# A nanobody against a Prevotellaceae AraC family regulator

## The starting design and how it sits

The binder is a 120-residue nanobody (VHH), and the target is an AraC family transcriptional regulator from Prevotellaceae, possibly just one domain of it.

Target sequence: MEKDSNEKKAPAYLTKISSETFDKLKEQLLQLMVVEKKYRDRHFTAKKLAEALHTNTRYVSIVLNVRYHLNYSQFVNRLRIEEAMALLADKRYAGLRMDEISDMVGFANRQSFYRAFQLYTGVTPRQYQANYIQP

Starting nanobody: QVQLVESGGGLVQPGGSLRLSCAASGFTFRFSIMSWVRQAPGEGFEWVSSIGVGGNTHDGDSAKGRFTTSRDDAKNTLYLQMSNLQPEDTGVYYCATGGSFGIPDLFKSWGQGTQVTVSS

Predicted complex (target, then binder):
Amino acid sequence: MEKDSNEKKAPAYLTKISSETFDKLKEQLLQLMVVEKKYRDRHFTAKKLAEALHTNTRYVSIVLNVRYHLNYSQFVNRLRIEEAMALLADKRYAGLRMDEISDMVGFANRQSFYRAFQLYTGVTPRQYQANYIQP
Amino acid sequence: QVQLVESGGGLVQPGGSLRLSCAASGFTFRFSIMSWVRQAPGEGFEWVSSIGVGGNTHDGDSAKGRFTTSRDDAKNTLYLQMSNLQPEDTGVYYCATGGSFGIPDLFKSWGQGTQVTVSS
Repeated sequence: MEKDSNEKKAPAYLTKISSETFDKLKEQLLQLMVVEKKYRDRHFTAKKLAEALHTNTRYVSIVLNVRYHLNYSQFVNRLRIEEAMALLADKRYAGLRMDEISDMVGFANRQSFYRAFQLYTGVTPRQYQANYIQP
Repeated sequence: QVQLVESGGGLVQPGGSLRLSCAASGFTFRFSIMSWVRQAPGEGFEWVSSIGVGGNTHDGDSAKGRFTTSRDDAKNTLYLQMSNLQPEDTGVYYCATGGSFGIPDLFKSWGQGTQVTVSS
């Protein structure tokens, strides 16, 4: 018989972070992921993000879950899909194949790209592109 | 220049309902993911919901089970149907676009907001 107890927990104290630390981590996370576009690197893991922020993956997870209610993969994929929508709408990239767009924004393969794109936008990448290119 | 104008806010009793509207212009509405964001007094922005190009919705914790987001592409209008409102839902409600939904810090275009007050 195991007991789910909260009364005896040093871990409970370790999960609390100050609002100052939280805000600093959030700002640094956005700098790396949004400004420097680290989401494009499919090998840039939550662990590498935590290392770059001089913290651990638990604090990264706390920032993403508390502020945005997302895990790392969901957060990264939303950034990737936002850029993919921009590329699909840009006539300069109209000649690119879908696997090339997928690679440019950091997906490991075309299937993962299509799934994430449909999940977030409600349409396929090809349907989205056709709506923009059609006069 | 993107313009977003929210309306439909007001004073309502706990348990009540409101329907918010957001009239959009200056961009191609039907190609855009649209979002609702709110700000309670003295707090930061909280993502409420988003609706994709295909009409699929994504709800934040505050919206789950109580709020319904919809769009009318012919009228360039975003809607938020709120039900079972509680005092903690009090705040200014904004529509927003031009960023990664679920991440309010990144939205590029915001309306001026409409006040929702839930008070007995």

The nanobody's CDR3 lies against target Leu30, Val34, Arg67, Tyr68, Phe75 and Arg78. CDR2 hydrogen-bonds to the target backbone from Leu119 to Gly122, and CDR1 meets Met85, Tyr128, Asn131 and Tyr132. Framework residues reach target Arg67 and His69.

All structures and outcomes here come from computation, not from experiment. Each step mutates the parent, meaning the best design so far, and is compared with it. Mutations are always in the nanobody, and the residues it is said to touch belong to the target. Numbering is sequential along each chain, not an antibody scheme.

## CDR3 at Arg67 and Tyr68

Step 1 is p.Asp105Tyr. The aspartate forms a salt bridge with Arg67, hydrogen-bonds to Tyr68 and rests on Leu30. The result is a large predicted loss. The variant cannot be placed reliably, probably because a neutral ring cannot replace the charge pair.

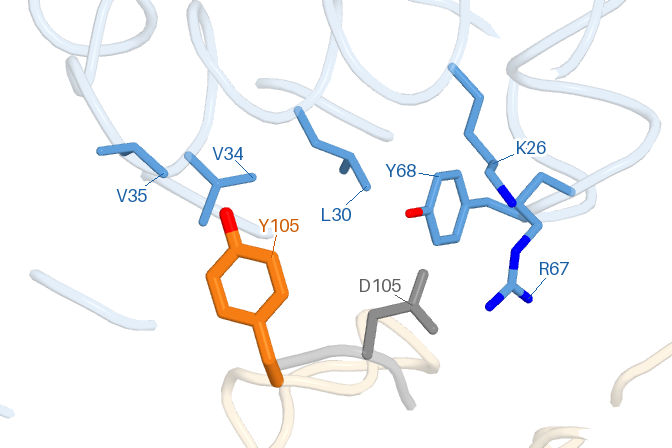
p.Asp105Tyr near Leu30, Arg67 and Tyr68, with the old side chain gray, the new one orange and target residues blue. These views use one predicted model apiece and draw its polar contacts as dashes; the text counts only contacts that most of the models share.

Step 2, p.Pro104Gly, removes a ring that lies against Tyr68. This brings a large predicted loss, and no dependable binding position emerges. Proline may both supply contact and stiffen the loop, whereas glycine does neither.

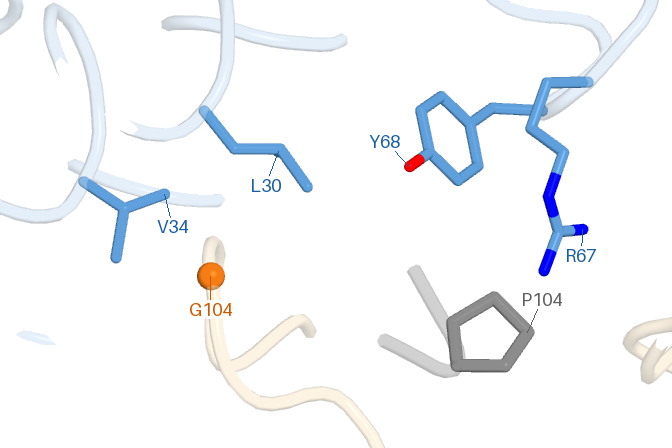
p.Pro104Gly laid onto the parent's pose, beside target Arg67 and Tyr68.

In step 3, p.Asp105Phe replaces the partner of Arg67, Tyr68 and Leu30. The predicted loss is large. Phenylalanine touches only Asp4, far from the original partners in sequence, which again suggests that this site needs an acid.

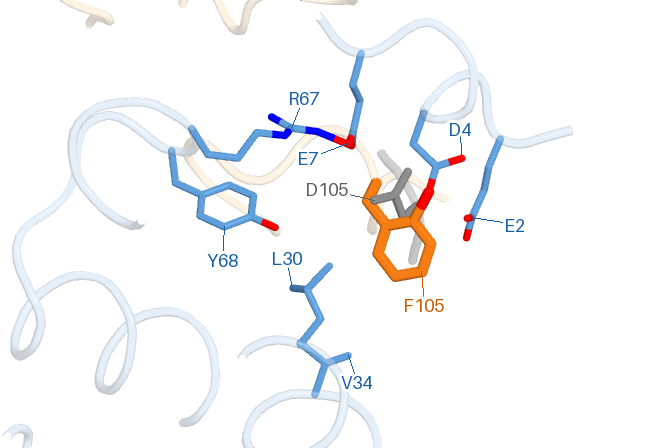
p.Asp105Phe with target Asp4, Leu30, Arg67 and Tyr68.

## CDR2 and CDR1 from Thr121 to Tyr132

Step 4 makes p.Gly54Ile, where the glycine bonds backbone to backbone with Thr121. A large predicted loss follows, with the binding position uncertain. A branched side chain may not fit this close approach, or the turn may need glycine's backbone freedom.

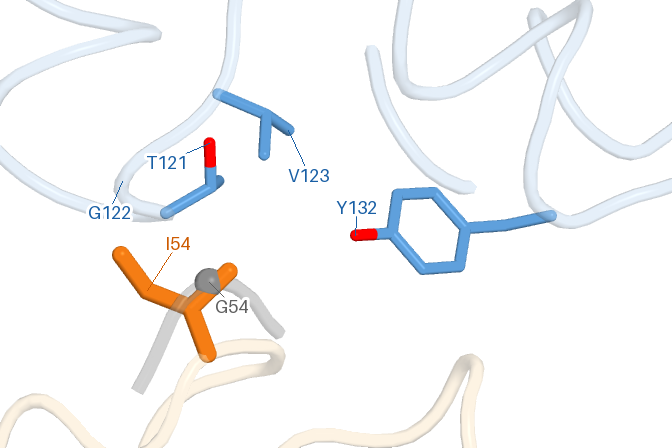
p.Gly54Ile near target Thr121, Gly122 and Val123.

Step 5 introduces p.Phe31Leu. Phenylalanine sits against Asn131 and Tyr132, and its backbone bonds to Tyr128. The mutation gives a predicted gain and joins the parent. Leucine keeps those contacts and also packs against Tyr128. Binder Arg30 gains a hydrogen bond to Asn131, while binder His58 loses one to the Tyr120 backbone. A smaller nonpolar side chain may let CDR1 settle more comfortably.

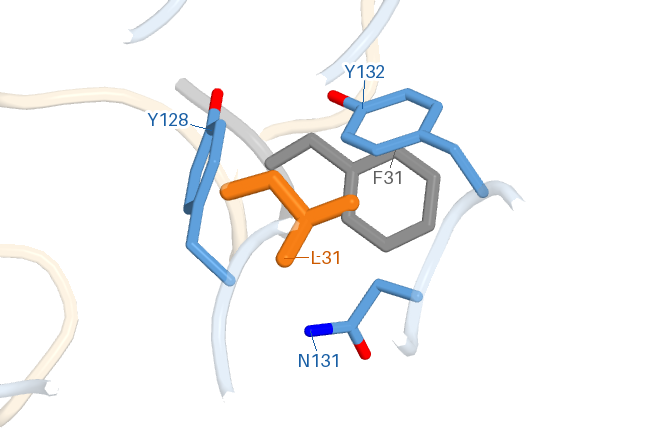
p.Phe31Leu among target Tyr128, Asn131 and Tyr132.

Step 6 repeats p.Gly54Ile on the new parent, whose glycine still pairs with the Thr121 backbone. It is once more a large predicted loss without a reliable pose, so the CDR1 change does not appear to make isoleucine acceptable.

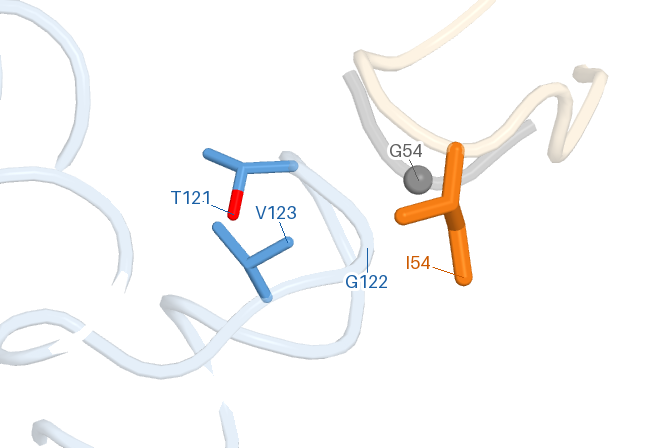
p.Gly54Ile beside target Thr121, Gly122 and Val123.

## The Lys26–Arg67 pair and Asn131

Step 7 is p.Asp105Glu. In this parent, aspartate forms salt bridges with Lys26 and Arg67, lies against Leu30 and Tyr68, and hydrogen-bonds to Tyr68. A predicted gain carries the mutation forward. Glutamate keeps all these contacts, and binder His58 recovers its Tyr120 backbone bond while ceasing to pack against Leu119. The extra methylene may bring the charge to both basic residues with less strain.

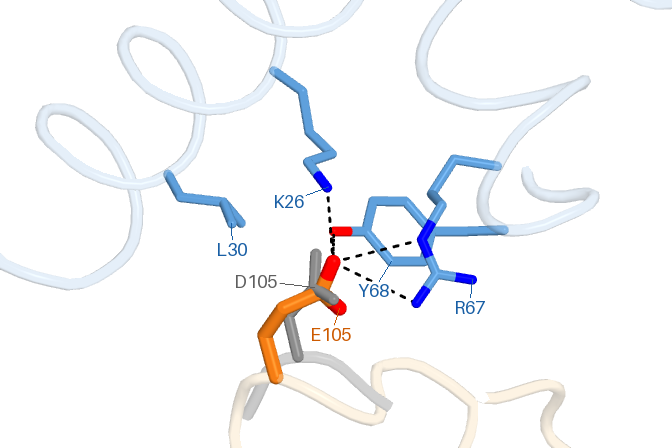
p.Asp105Glu with target Lys26, Leu30, Arg67 and Tyr68.

Step 8, p.Arg30Tyr, exchanges the arginine that hydrogen-bonds to Asn131. The predicted loss is large. Tyrosine only grazes Asn131, suggesting that a long, flexible donor reaches this amide better than a rigid ring.

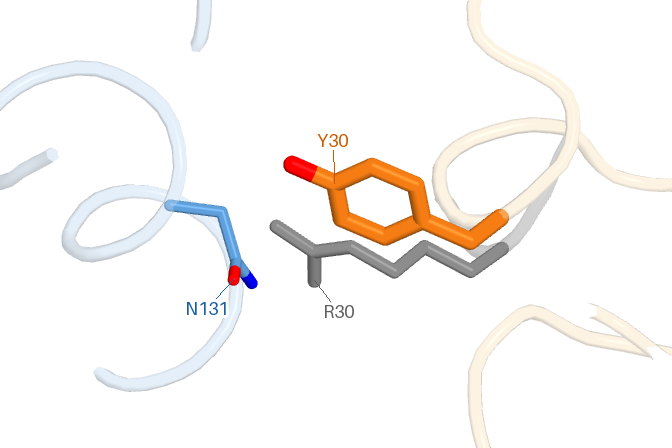
p.Arg30Tyr next to target Asn131.

## Arg78 and the Leu119–Gly122 backbone

Step 9 pairs p.Gly52Thr with p.Phe101Val. Gly52 hardly meets Tyr120 and Thr121, while Phe101 packs against Arg78 and Tyr120 and bonds to Arg78 through its backbone. Together they give a large predicted loss. Threonine contacts Thr121, but valine no longer reaches Tyr120, and binder Asn56 loses its bonds to Leu119 and Gly122. Crowding in CDR2, the shorter side chain at 101, or both could be responsible.

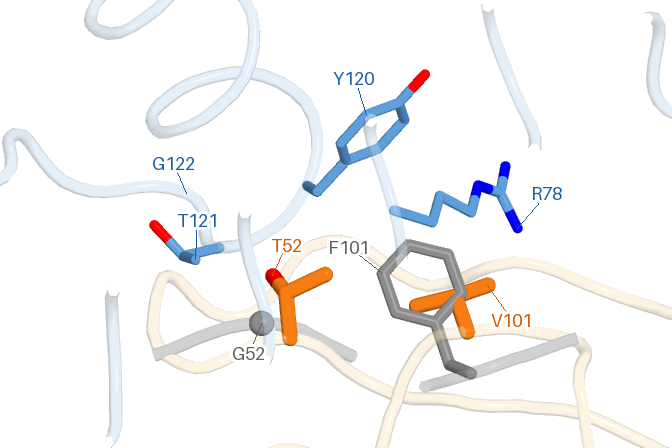
p.Gly52Thr and p.Phe101Val with target Arg78, Tyr120 and Thr121.

Step 10 combines p.Asn56Gln and p.Ser100Leu. Asn56 bonds to the backbone at Leu119 and Gly122, and Ser100 bonds to Glu82 and the Arg78 backbone. The pair produces a large predicted loss. Glutamine scarcely touches the old partners, and leucine packs against Phe75, Arg78 and Leu79 without serine's hydrogen bonds. The added packing apparently fails to repay the lost polar contacts.

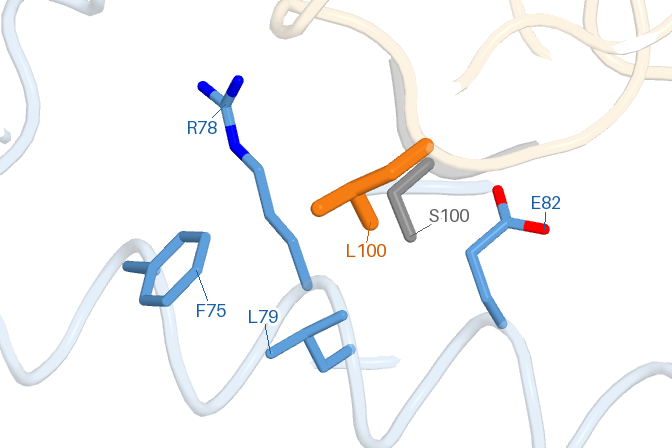
p.Ser100Leu among target Phe75, Arg78, Leu79 and Glu82.

In step 11, p.Asn56Gln comes with p.Gly102Ile. The asparagine holds Leu119 and Gly122, while the glycine just brushes Tyr68 and Arg78. Another large predicted loss results. Glutamine again misses the backbone bonds, perhaps through excess length. Isoleucine reaches Leu70 and Arg78, but binder Ser100 and Phe101 lose their bonds to Arg78, so either mutation may contribute.

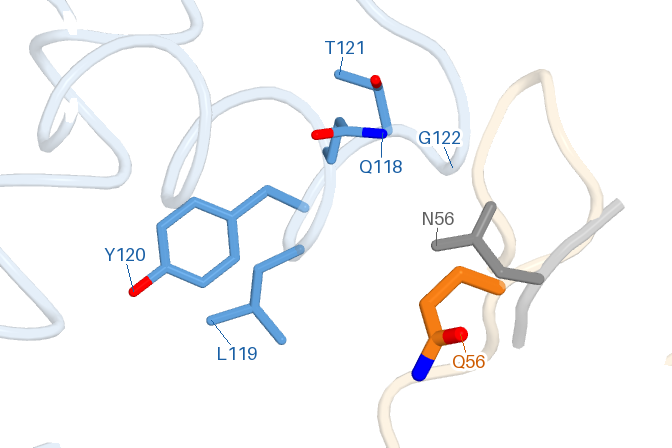
p.Asn56Gln beside target Leu119, Tyr120, Thr121 and Gly122.

Step 12 applies p.Gly99Ala and p.Gly102Thr to glycines with only faint contacts, the first with Glu82 and the second with Tyr68 and Arg78. The outcome is a predicted loss, though a smaller one. Alanine finds no steady partner, and threonine bonds to the Tyr68 backbone. Binder Phe101 loses its Arg78 bond and His58 lets go of Tyr120, hinting that one or both glycines help CDR3 take its shape.

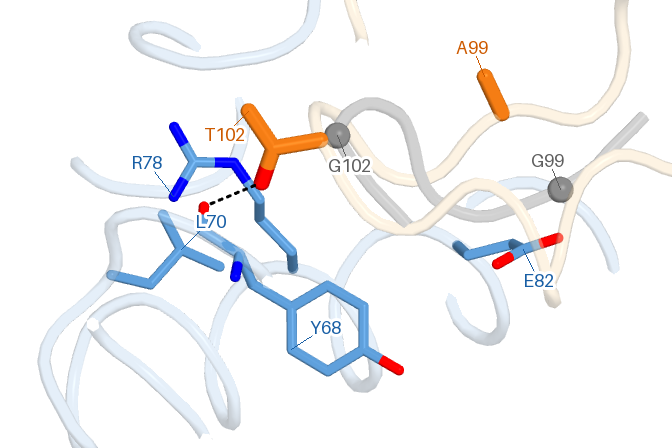
p.Gly99Ala and p.Gly102Thr with target Tyr68, Arg78 and Glu82.

Step 13 makes p.Gly52Arg alone, at the glycine that skims Tyr120 and Thr121. It is a large predicted loss. Arginine packs against both and bonds to the Leu119 backbone, but its neighbors suffer: binder Val53 leaves Tyr128, Gly54 loses its Thr121 bond and Asn56 its Leu119 bond. As with threonine, a side chain here seems to disturb the seating of CDR2.

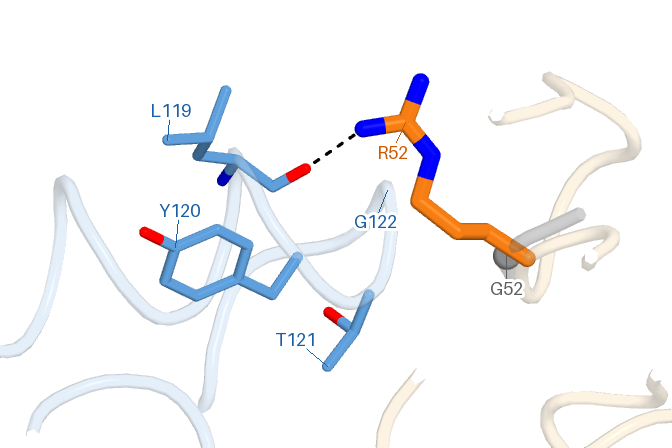
p.Gly52Arg against target Leu119, Tyr120 and Thr121.

Step 14 joins p.Ser100Thr and p.Phe101Met. Serine bonds to Glu82 and the Arg78 backbone, and phenylalanine lies against Arg78 and Tyr120 with a backbone bond to Arg78. The pair yields a predicted gain, and both enter the parent. Threonine trades the hydrogen bonds for packing against Arg78, Leu79 and Glu82. Methionine keeps the old contacts and adds a backbone bond to Tyr120. Binder Ile33 and Asn56 also engage Tyr120, although His58 stops packing there. The fit around this tyrosine may be better, but neither mutation can be credited alone.

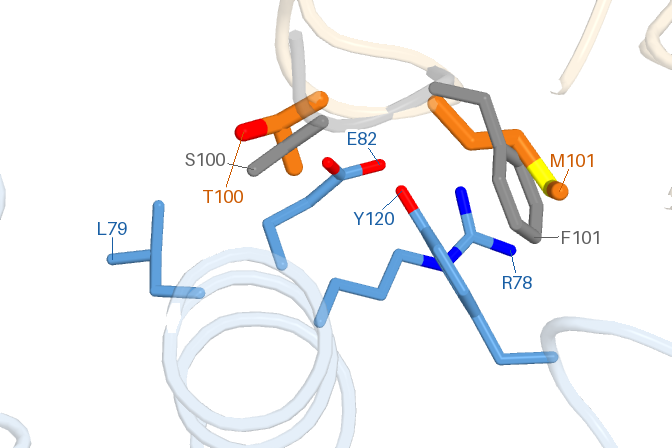
p.Ser100Thr and p.Phe101Met with target Arg78, Leu79, Glu82 and Tyr120.

## Contacts across the three loops

Step 15 makes p.Leu31Asn and p.Glu105Tyr. Leucine rests on Asn131 and Tyr132, while glutamate bridges Lys26 and Arg67 and contacts Leu30 and Tyr68. The predicted loss is large. Asparagine hydrogen-bonds to Tyr128, Asn131 and Tyr132, but tyrosine retains only Leu30 and the nanobody shifts. Given step 1, the missing acid is the likelier cause.

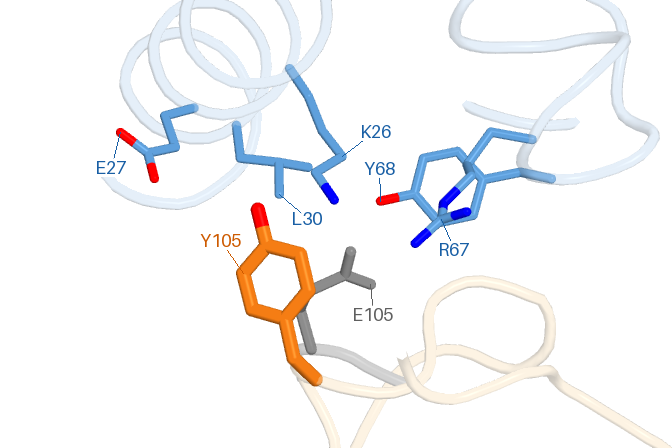
p.Glu105Tyr near target Lys26, Leu30, Arg67 and Tyr68.

Step 16 couples p.His58Tyr with p.Thr100Leu. Histidine bonds to the backbone at Leu119 and Tyr120, and threonine lies against Arg78, Leu79 and Glu82. A large predicted loss follows. Both replacements keep these contacts, with tyrosine adding packing on Tyr120 and leucine on Phe75. However, binder Asn56 loses its Tyr120 bond and framework Asp61 leaves His69, so the added bulk may displace other parts of the nanobody.

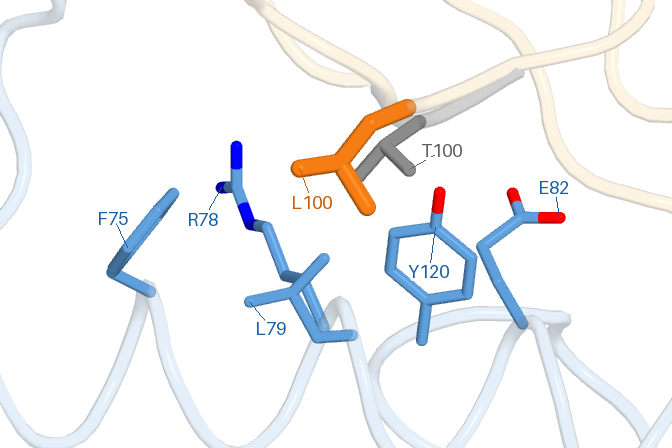
p.Thr100Leu among target Phe75, Arg78, Leu79 and Glu82.

Step 17 brings p.Val53Ser and p.Ile103Leu. Valine pairs with the Thr121 backbone and packs against Val123 and Tyr128, while isoleucine lies on Tyr68 and Phe75. The result is a predicted loss. Leucine keeps both aromatic partners, but serine keeps only the backbone bond. Lost nonpolar contact at 53 is a plausible cause, though it is not tested separately.

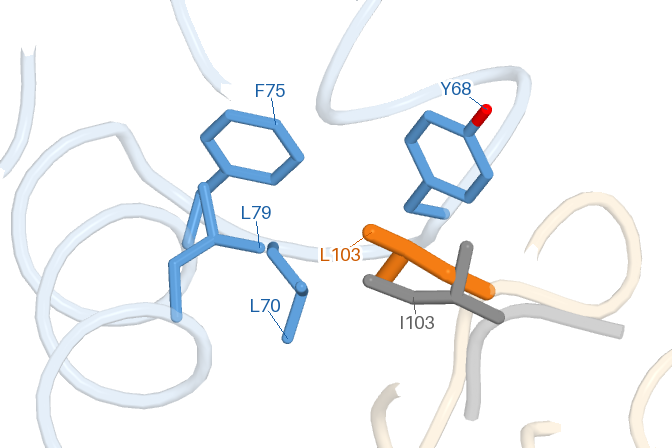
p.Ile103Leu beside target Tyr68 and Phe75.

Step 18, p.Leu31Pro, replaces the leucine resting on Asn131 and Tyr132. The prediction is essentially unchanged, and the parent stays. Proline packs against Tyr128 and Tyr132 and makes a backbone bond to Tyr128, while binder Arg30 moves its bond to the Asn131 backbone. This site seems to accept more than one compact nonpolar shape.

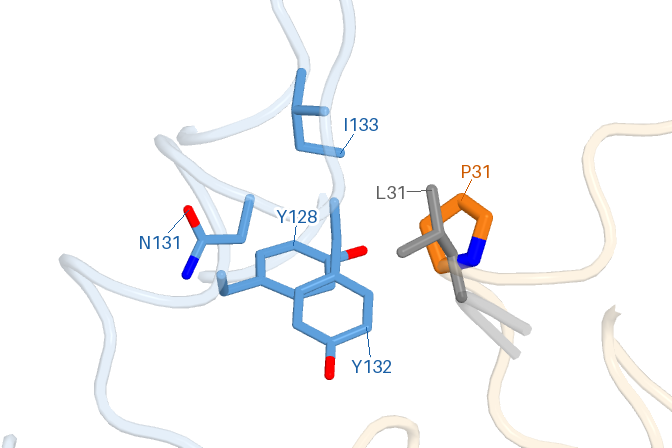
p.Leu31Pro with target Tyr128, Asn131 and Tyr132.

## The resulting design

The best design comes from step 14 and carries p.Phe31Leu, p.Ser100Thr, p.Phe101Met and p.Asp105Glu. It shows a large predicted gain over the start, with a confidently modelled interface.

Final nanobody: QVQLVESGGGLVQPGGSLRLSCAASGFTFRLSIMSWVRQAPGEGFEWVSSIGVGGNTHDGDSAKGRFTTSRDDAKNTLYLQMSNLQPEDTGVYYCATGGTMGIPELFKSWGQGTQVTVSS

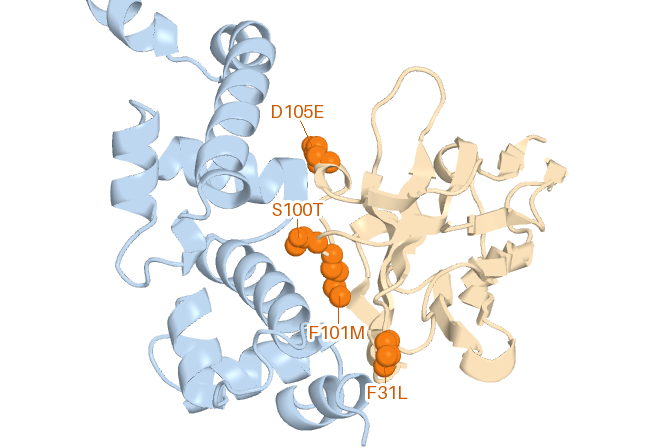
The whole final complex, with the target pale blue, the nanobody pale orange and side chains that differ from the start as orange spheres.

## What the target wants from a binder

In CDR3, the predictions favor an acid at 105, preferably glutamate, facing target Lys26 and Arg67. They also favor Pro104 beside it, and the best design keeps the aliphatic Ile103 on target Tyr68 and Phe75. Binder Thr100 and Met101 are favored as a pair against target Arg78, Leu79, Glu82 and Tyr120.

In CDR2, they favor glycines at 52 and 54, which let the loop approach the target backbone. Binder Asn56 and His58 supply hydrogen bonds there, and Val53 supplies nonpolar contact. In CDR1, they favor Arg30 reaching target Asn131 and a compact nonpolar residue, leucine or proline, at 31.

The predictions argue against aromatics at 105, tyrosine at 30, glycine at 104 and added bulk at 52 or 54. Glutamine at 56, leucine at 100 and side chains at 99 or 102 also look unfavorable, though they appear only in combinations. A new contact is no guarantee of a predicted gain, especially when neighboring residues lose their hydrogen bonds.